# Editing an antibody Fv against Gar1

Target, the H/ACA RNA-protein complex protein Gar1 from the TACK group: MSPRLVFNWVIVAILRRIGKILSAVPSGHFLASAEHVPKLGTLLFSSSGKELGRVEDVLGPVSSPFLLVRPHSNSVLPGAQLFVKRGRASERRNKIG

Starting Fv: VH: EVKLLESGGGLVQPGGSLKLSCAASGFTFSDYYMNWVRQAPGKGLEWIGEIDPEGSTINYTPSLKDKFIISRDNAKNTLYLQMIKVRSEDTALYYCVREDEWTDALESWGQGTLVTVSA VL: QAVVTQESALTTSPGETVTLTCRSSTGAVTYKNYANWVQEKPDHLFTGLIGGTVNRAPGVPARFSGSLIGDKAALTITGAQTEDEAIYFCALEYNKNLVFGGGTKLTVL

In silico complex, binder last:
Amino acid sequence: MSPRLVFNWVIVAILRRIGKILSAVPSGHFLASAEHVPKLGTLLFSSSGKELGRVEDVLGPVSSPFLLVRPHSNSVLPGAQLFVKRGRASERRNKIG
Amino acid sequence: EVKLLESGGGLVQPGGSLKLSCAASGFTFSDYYMNWVRQAPGKGLEWIGEIDPEGSTINYTPSLKDKFIISRDNAKNTLYLQMIKVRSEDTALYYCVREDEWTDALESWGQGTLVTVSA
Amino acid sequence: QAVVTQESALTTSPGETVTLTCRSSTGAVTYKNYANWVQEKPDHLFTGLIGGTVNRAPGVPARFSGSLIGDKAALTITGAQTEDEAIYFCALEYNKNLVFGGGTKLTVL
């Protein structure tokens, strides 16, 4: 068993793609398309597991949902793919206070 | 394979108490939100409440908040429902439900345990 | 307390498309109500179909889809099958609490 597999099993959650960044908006947030409706406050990651931001709002009910994303990284750009983590780390940050 | 097995139901007099259990297997229990839902004879579903993976945040249907206590023991892979001062309207099948982490669907249900409150 | 309302019964035929609806007494249903759809088959066999209004649970057939239509949440079965005959419950979230509708009995003839 490789050390990486053991480490990933215990600590690192599997990422699931949920959408992508479309554009910046004036409030300092970003608009994103969504294939999946996450809970408010859900952390969003890049394909490499870098934390990009969080779900600020879910917009609709047009033809499909859109996310309002609060960026946590200066590298959030149009076209960036958005992922959510499966596991307790993602769930703990989904709590809205 | 996900399995949820409720137990502890039975006949109880009004004013009595009862503690239900749900044994979980086939998944990492400590990673999931768990729920209790009930169904009175010939009636629809009523959500009782949910508990987060750590057991630190519990949300209840407001009218049931003082009647039920949800808890979990992650070391034993068991979800609990403590029922307090039961009344005849608490007669129902009680279901243990695992919430799917990705979709938030109430995905997997046990077979239920019957609680009958009879004078 | 909010009341969630569903059609009491609907009838369809194999191969037809049928839409079940879920209405809130408090106003229009939005994505922030995280509509949930549950199927009940005899004898108390429950399976979750949809969470978050549109999120299909693993293993649920692609003919089931969730959406918002007008002011309501909706479950659409595209190409209904005889095994889809069941009672379908929706639930809407209000301030972290779920409220179930009364359920829709779907008959497939």

At the starting site, the light chain covered target His36 to Leu40 and formed salt bridges with target Lys39 and Asp57. The heavy chain reached target Arg16, Lys39 and Val84 to Arg88, mainly through CDR-H3. Numbering is sequential along each chain and follows no antibody scheme.

All structures and binding effects described here were computed, and none was measured.

## Step 1

With heavy-chain p.Pro53Trp and light-chain p.Asn55Thr, the variant was expected to bind more tightly than the starting design. In CDR-H2, Pro53 had made no lasting contact, whereas Trp53 lay against target Arg88 and Glu91, plausibly because its broad ring reached farther. In CDR-L2, Thr55 traded asparagine's hydrogen bond to the target Val37 backbone for one to target His36. Either edit could have helped, and the pair became the working design.

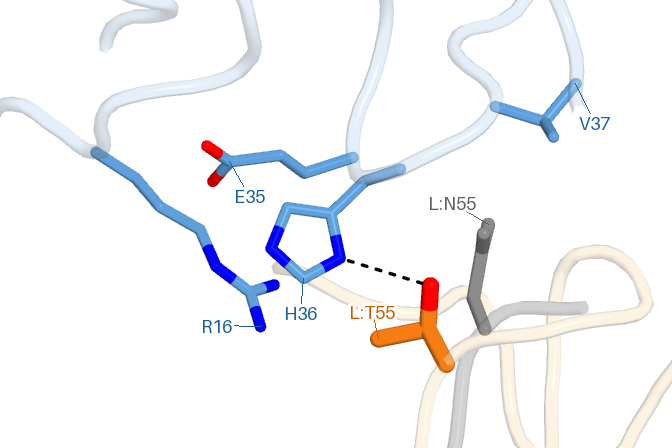
Light-chain p.Asn55Thr near target Glu35, His36 and Val37, with the old side chain gray, the new one orange and target residues blue. Throughout, dashed lines are the polar contacts of just the one model drawn; a bond that most other predictions lack is treated as absent in the text.

## Step 2

After heavy-chain p.Trp53Asn and p.Glu101Tyr, the modelled interaction lost much of its strength against the working design. The small Asn53 gave up the contacts with target Arg88 and Glu91. In CDR-H3, Tyr101 simply rested on target Arg86 as glutamate had, apparently offering nothing in return. Neither edit was kept.

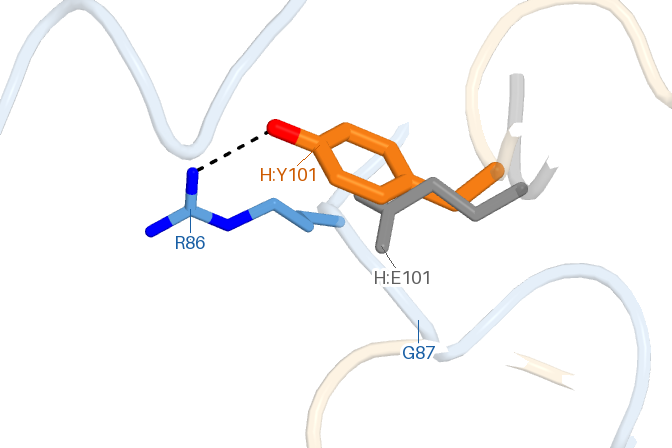
Heavy-chain p.Glu101Tyr beside target Arg86 and Gly87.

## Step 3

For heavy-chain p.Glu54Trp and p.Trp102Ile, the predicted binding outlook was negative. Position 54 in CDR-H2 exchanged a salt bridge with target Arg88 for contact with target Arg92 and Lys95. In CDR-H3, Trp102 had spanned target Ile14 to Arg16 and Val84 to Arg86, of which isoleucine retained only Arg16 and Val84. The lost charge pair or the smaller footprint could explain the decline, and both edits were dropped.

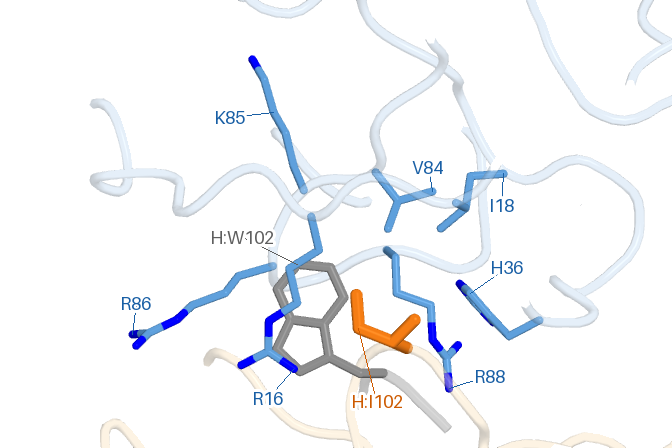
Heavy-chain p.Trp102Ile with target Arg16, Val84, Lys85 and Arg86.

## Step 4

Carrying heavy-chain p.Asp52Phe and light-chain p.Tyr31His, the Fv was predicted to be a far weaker binder than the working design. In CDR-L1, Tyr31 had nestled against target Val37, Ser64 and Pro65 while hydrogen-bonding to the target backbone at Val62 and Ser64. Histidine may have been too short to do the same. Asp52 in CDR-H2 had only grazed target Lys95. The variant could not be placed reliably, so its contacts were unknown, and it was set aside.

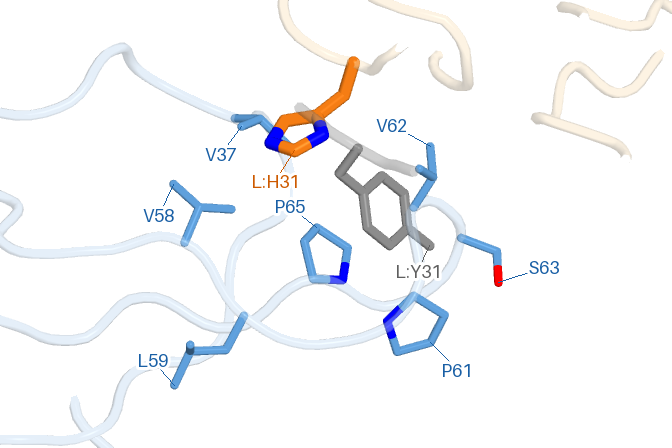
Light-chain p.Tyr31His near target Val37, Val62 and Pro65.

## Step 5

The variant with heavy-chain p.Trp53Gln and p.Asp104Tyr engaged the target far less strongly in the prediction than the working design did. It lacked the ring that had met target Arg88 and Glu91, and the CDR-H3 carboxylate that had paired with target Lys39. No dependable structure emerged to show which loss mattered, and the working design stood.

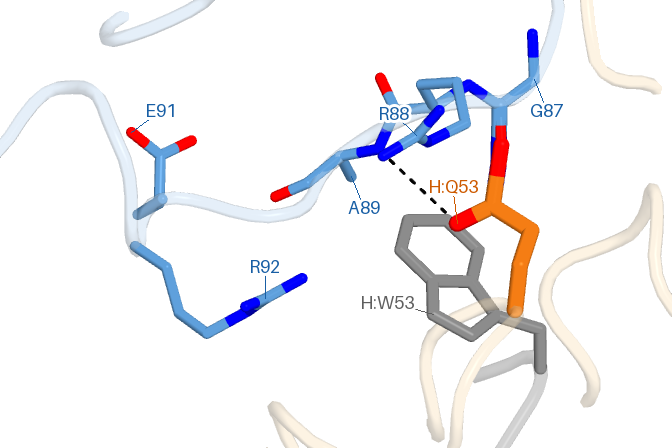
Heavy-chain p.Trp53Gln near target Arg88 and Glu91.

## Step 6

With light-chain p.Tyr34Ser and p.Gly52Asp, the variant was expected to bind far more weakly than the working design. Tyr34 in CDR-L1 had covered target Val37 to Lys39 and hydrogen-bonded to the target Pro38 backbone, while Gly52 in CDR-L2 had brushed target Val37. The Fv now sat differently: Ser34 skimmed target Ser90, and Asp52 met target Ala89 and Ser90 and formed a salt bridge with target Arg93. These contacts apparently did not make up for the old arrangement, and the edits were discarded.

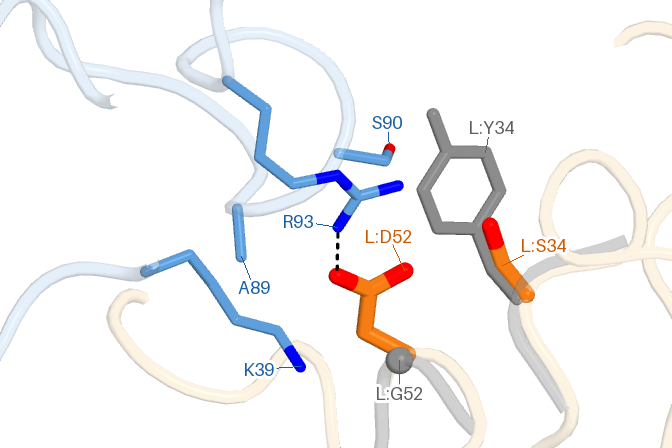
Light-chain p.Tyr34Ser and p.Gly52Asp with target Lys39, Ala89, Ser90 and Arg93, the old binder overlaid on the new pose.

## Step 7

After heavy-chain p.Glu101Pro and light-chain p.Thr55Val, the computed interaction weakened sharply against the working design. Glu101 had leaned on target Arg86, and Thr55 had hydrogen-bonded to target His36. Valine lacks threonine's hydroxyl, and proline may have distorted CDR-H3, but the variant's placement was too uncertain to check either idea. Neither edit was retained.

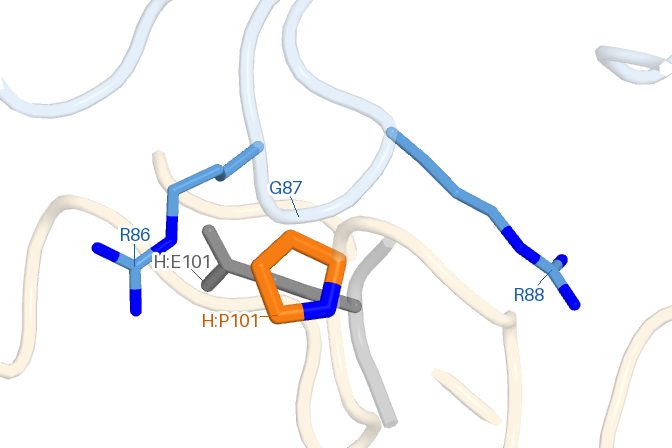
Heavy-chain p.Glu101Pro beside target Arg86, Gly87 and Arg88.

## Step 8

For light-chain p.Tyr31Gly and p.Tyr34Val, the predicted binding outlook was strongly negative. These tyrosines had flanked target Val37, each combining ring contact with hydrogen bonding to the target backbone. Glycine and valine offer neither ring nor hydroxyl, which may be why no convincing complex formed. The working design was unchanged.

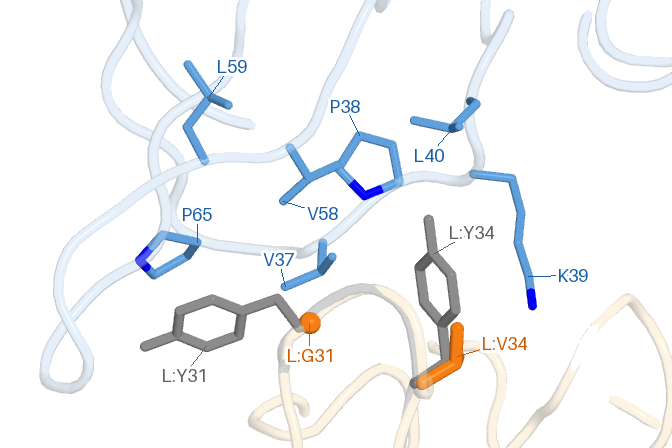
Light-chain p.Tyr31Gly and p.Tyr34Val, overlaid on the earlier design's pose, with target Val37, Pro38, Lys39 and Pro65.

## Step 9

Carrying heavy-chain p.Asp104Pro and light-chain p.Thr55Pro, the Fv was modelled as a much weaker binder than the working design. Proline could supply neither Asp104's salt bridge to target Lys39 nor Thr55's hydrogen bond to target His36, and it may also have strained the loops. The binding geometry was unresolved, and both edits were dropped.

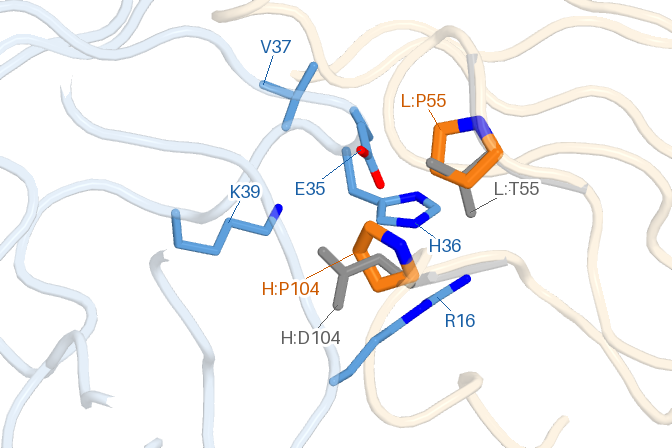
Light-chain p.Thr55Pro and heavy-chain p.Asp104Pro, overlaid on the earlier design's pose, with target His36, Val37 and Lys39.

## Step 10

The variant with heavy-chain p.Glu101Trp and light-chain p.Asn95Leu engaged the target more strongly in the prediction than the working design did. Where Glu101 had touched only target Arg86, Trp101 also covered target Leu15, Arg16, Val84 and Lys85. Such aliphatic groups and long basic side chains generally suit an indole ring. Heavy-chain Trp102 ceded part of that patch and met target His36, while heavy-chain Glu99 gained a salt bridge with target Lys39.

Position 95 in CDR-L3 made no persistent contact before or after. The contacts therefore pointed to Trp101, although it was not tested alone. Both edits entered the working design.

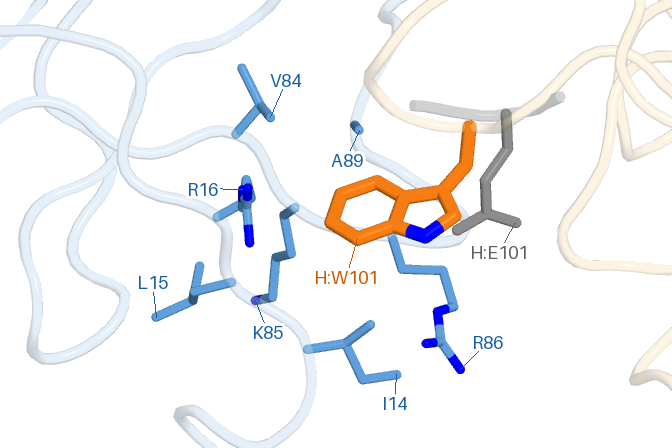
Heavy-chain p.Glu101Trp with target Leu15, Arg16, Val84, Lys85 and Arg86.

## Step 11

With heavy-chain p.Trp102Ile and light-chain p.Lys96Gly, the variant was expected to bind more weakly than the working design. Ile102 stayed on target Arg16 but left target His36 for Ile18 and Val84. In CDR-L3, Gly96 lost only a glancing contact with target Ile96. Heavy-chain Asp104 replaced Glu99 as a salt-bridge partner of target Lys39, and heavy-chain Asp31 paired with target Arg86. These mixed changes did not clearly explain the decline, and the edits were not kept.

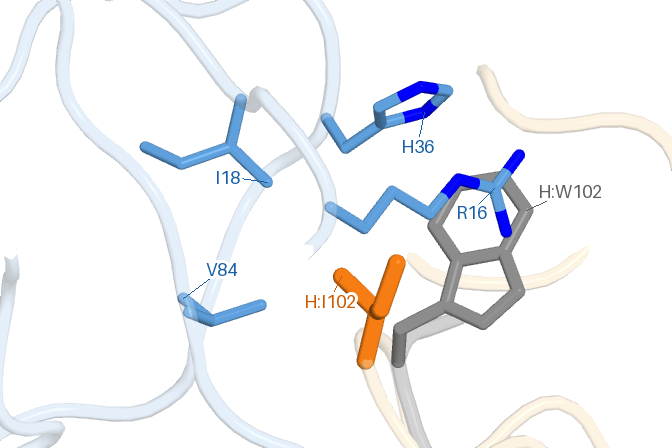
Heavy-chain p.Trp102Ile with target Arg16, Ile18, His36 and Val84.

## Step 12

After heavy-chain p.Thr57Met and p.Asp104Gln, the modelled interaction fell far below the working design's strength. Met57 in CDR-H2 brushed target Glu91 and Asn94, where threonine had made no lasting contact. Gln104 remained against target Lys39 but lacked aspartate's complementary charge, a possible cost. Elsewhere, heavy-chain Trp102 gained contacts, but the losses included heavy-chain Trp101's contact with target Val84 and light-chain Thr55's hydrogen bond to target His36. The variant was set aside.

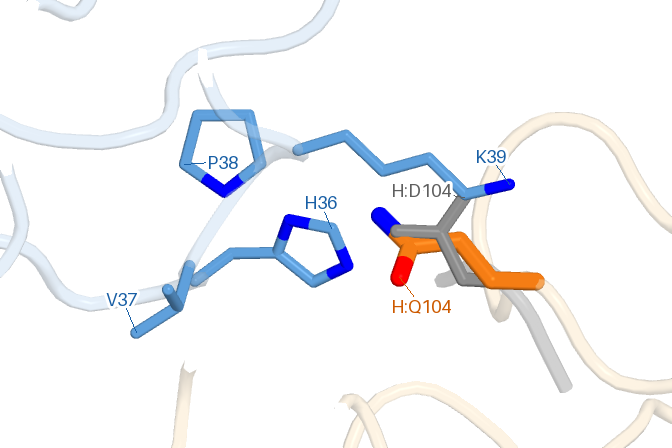
Heavy-chain p.Asp104Gln near target His36 to Lys39.

## Step 13

For heavy-chain p.Trp53Pro and p.Trp101Glu, which restored the starting residues, the predicted binding outlook was negative. Pro53 lost the ring's contact with target Gly87 and Arg88. Glu101 retained only target Arg86, adding a backbone hydrogen bond to target Gly87. The Fv shifted, and heavy-chain Trp102 returned to target Leu15, Val84 and Lys85, seemingly without making up for the missing rings. The working design kept both tryptophans.

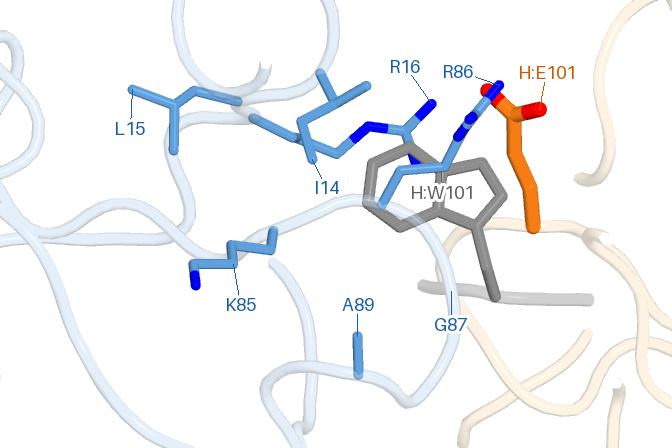
Heavy-chain p.Trp101Glu with target Leu15, Arg16, Arg86 and Gly87.

## Step 14

Carrying heavy-chain p.Ser56Asp and light-chain p.Tyr34Ile, the Fv was predicted to be a far weaker binder than the working design. Ser56 in CDR-H2 had lacked a regular partner. Tyr34 had lain along target Val37 to Lys39 and hydrogen-bonded to the target backbone at Pro38 and Leu40, which an isoleucine side chain cannot do. With no trustworthy placement, that explanation remained tentative. Both edits were discarded.

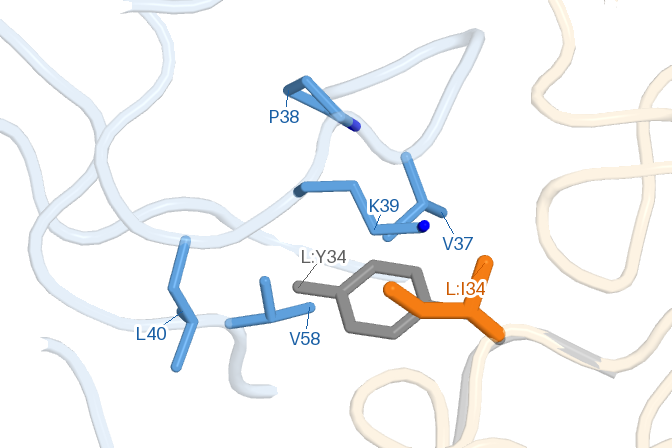
Light-chain p.Tyr34Ile, overlaid on the earlier design's pose, with target Val37 to Leu40.

## Step 15

The variant with heavy-chain p.Thr57Leu and light-chain p.Val54Ile engaged the target more strongly in the prediction than the working design did. Leu57 settled against target Asn94, where threonine had found no stable partner. In CDR-L2, Val54 had only skimmed target Glu35, whereas Ile54 made nonpolar contact with target Val37. The larger side chains plausibly filled gaps at the rim. Heavy-chain Asp31 and Asp104 also gained salt bridges with target Arg86 and Arg93, respectively. Both edits were kept.

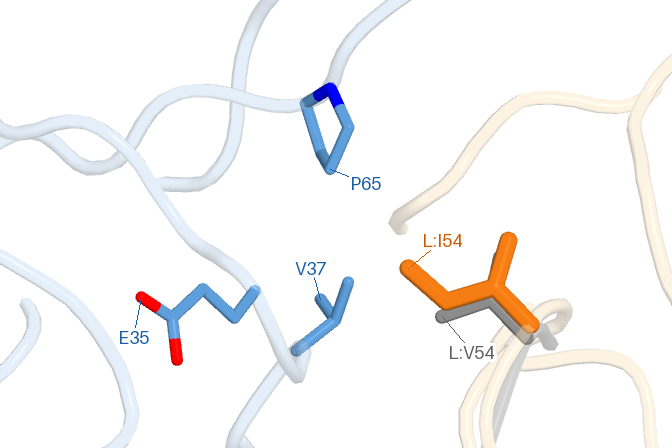
Light-chain p.Val54Ile near target Glu35, Val37 and Pro65.

## The resulting design

Step 15 gave the best design overall, predicted to bind far better than the start, with moderate confidence in its interface. It carried heavy-chain p.Pro53Trp, p.Thr57Leu and p.Glu101Trp, and light-chain p.Val54Ile, p.Asn55Thr and p.Asn95Leu.

Final Fv: VH: EVKLLESGGGLVQPGGSLKLSCAASGFTFSDYYMNWVRQAPGKGLEWIGEIDWEGSLINYTPSLKDKFIISRDNAKNTLYLQMIKVRSEDTALYYCVREDWWTDALESWGQGTLVTVSA VL: QAVVTQESALTTSPGETVTLTCRSSTGAVTYKNYANWVQEKPDHLFTGLIGGTITRAPGVPARFSGSLIGDKAALTITGAQTEDEAIYFCALEYLKNLVFGGGTKLTVL

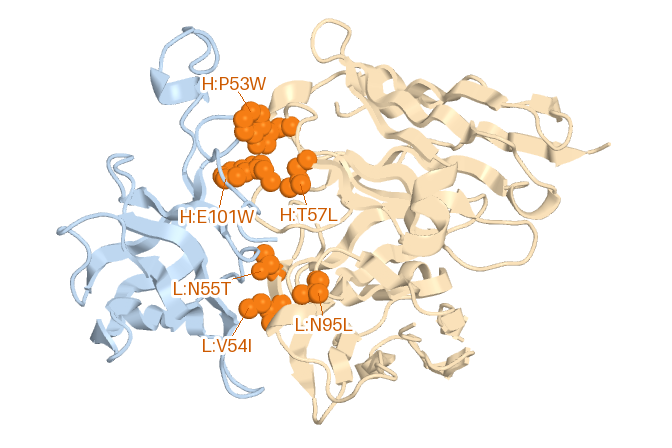
The whole final complex, with the target pale blue, the binder pale orange and side chains that differ from the start as orange spheres.

## What Gar1 wants from a binder

Edits always came in pairs, so preferences at single positions are inferences. On the heavy chain, the predictions favored tryptophans: at 53 against target Arg88 and Glu91, at 101 across target Ile14 to Arg16 and Val84 to Arg86, and at 102 against target Arg16 and His36. The favored design also met target Lys39, Arg86 and Arg93 with acids, namely heavy-chain Asp31, Glu99 and Asp104 and light-chain Glu93.

On the light chain, the predictions favored Tyr31 and Tyr34 for covering target Val37 and hydrogen-bonding to the nearby backbone, and Thr55 for its hydroxyl beside target His36. Aliphatic side chains suited light-chain position 54 and heavy-chain position 57.

The predictions argued against shrinking these aromatic residues, removing the charge of heavy-chain Asp104, or placing proline at the contacting positions tried in CDR-H3 and CDR-L2.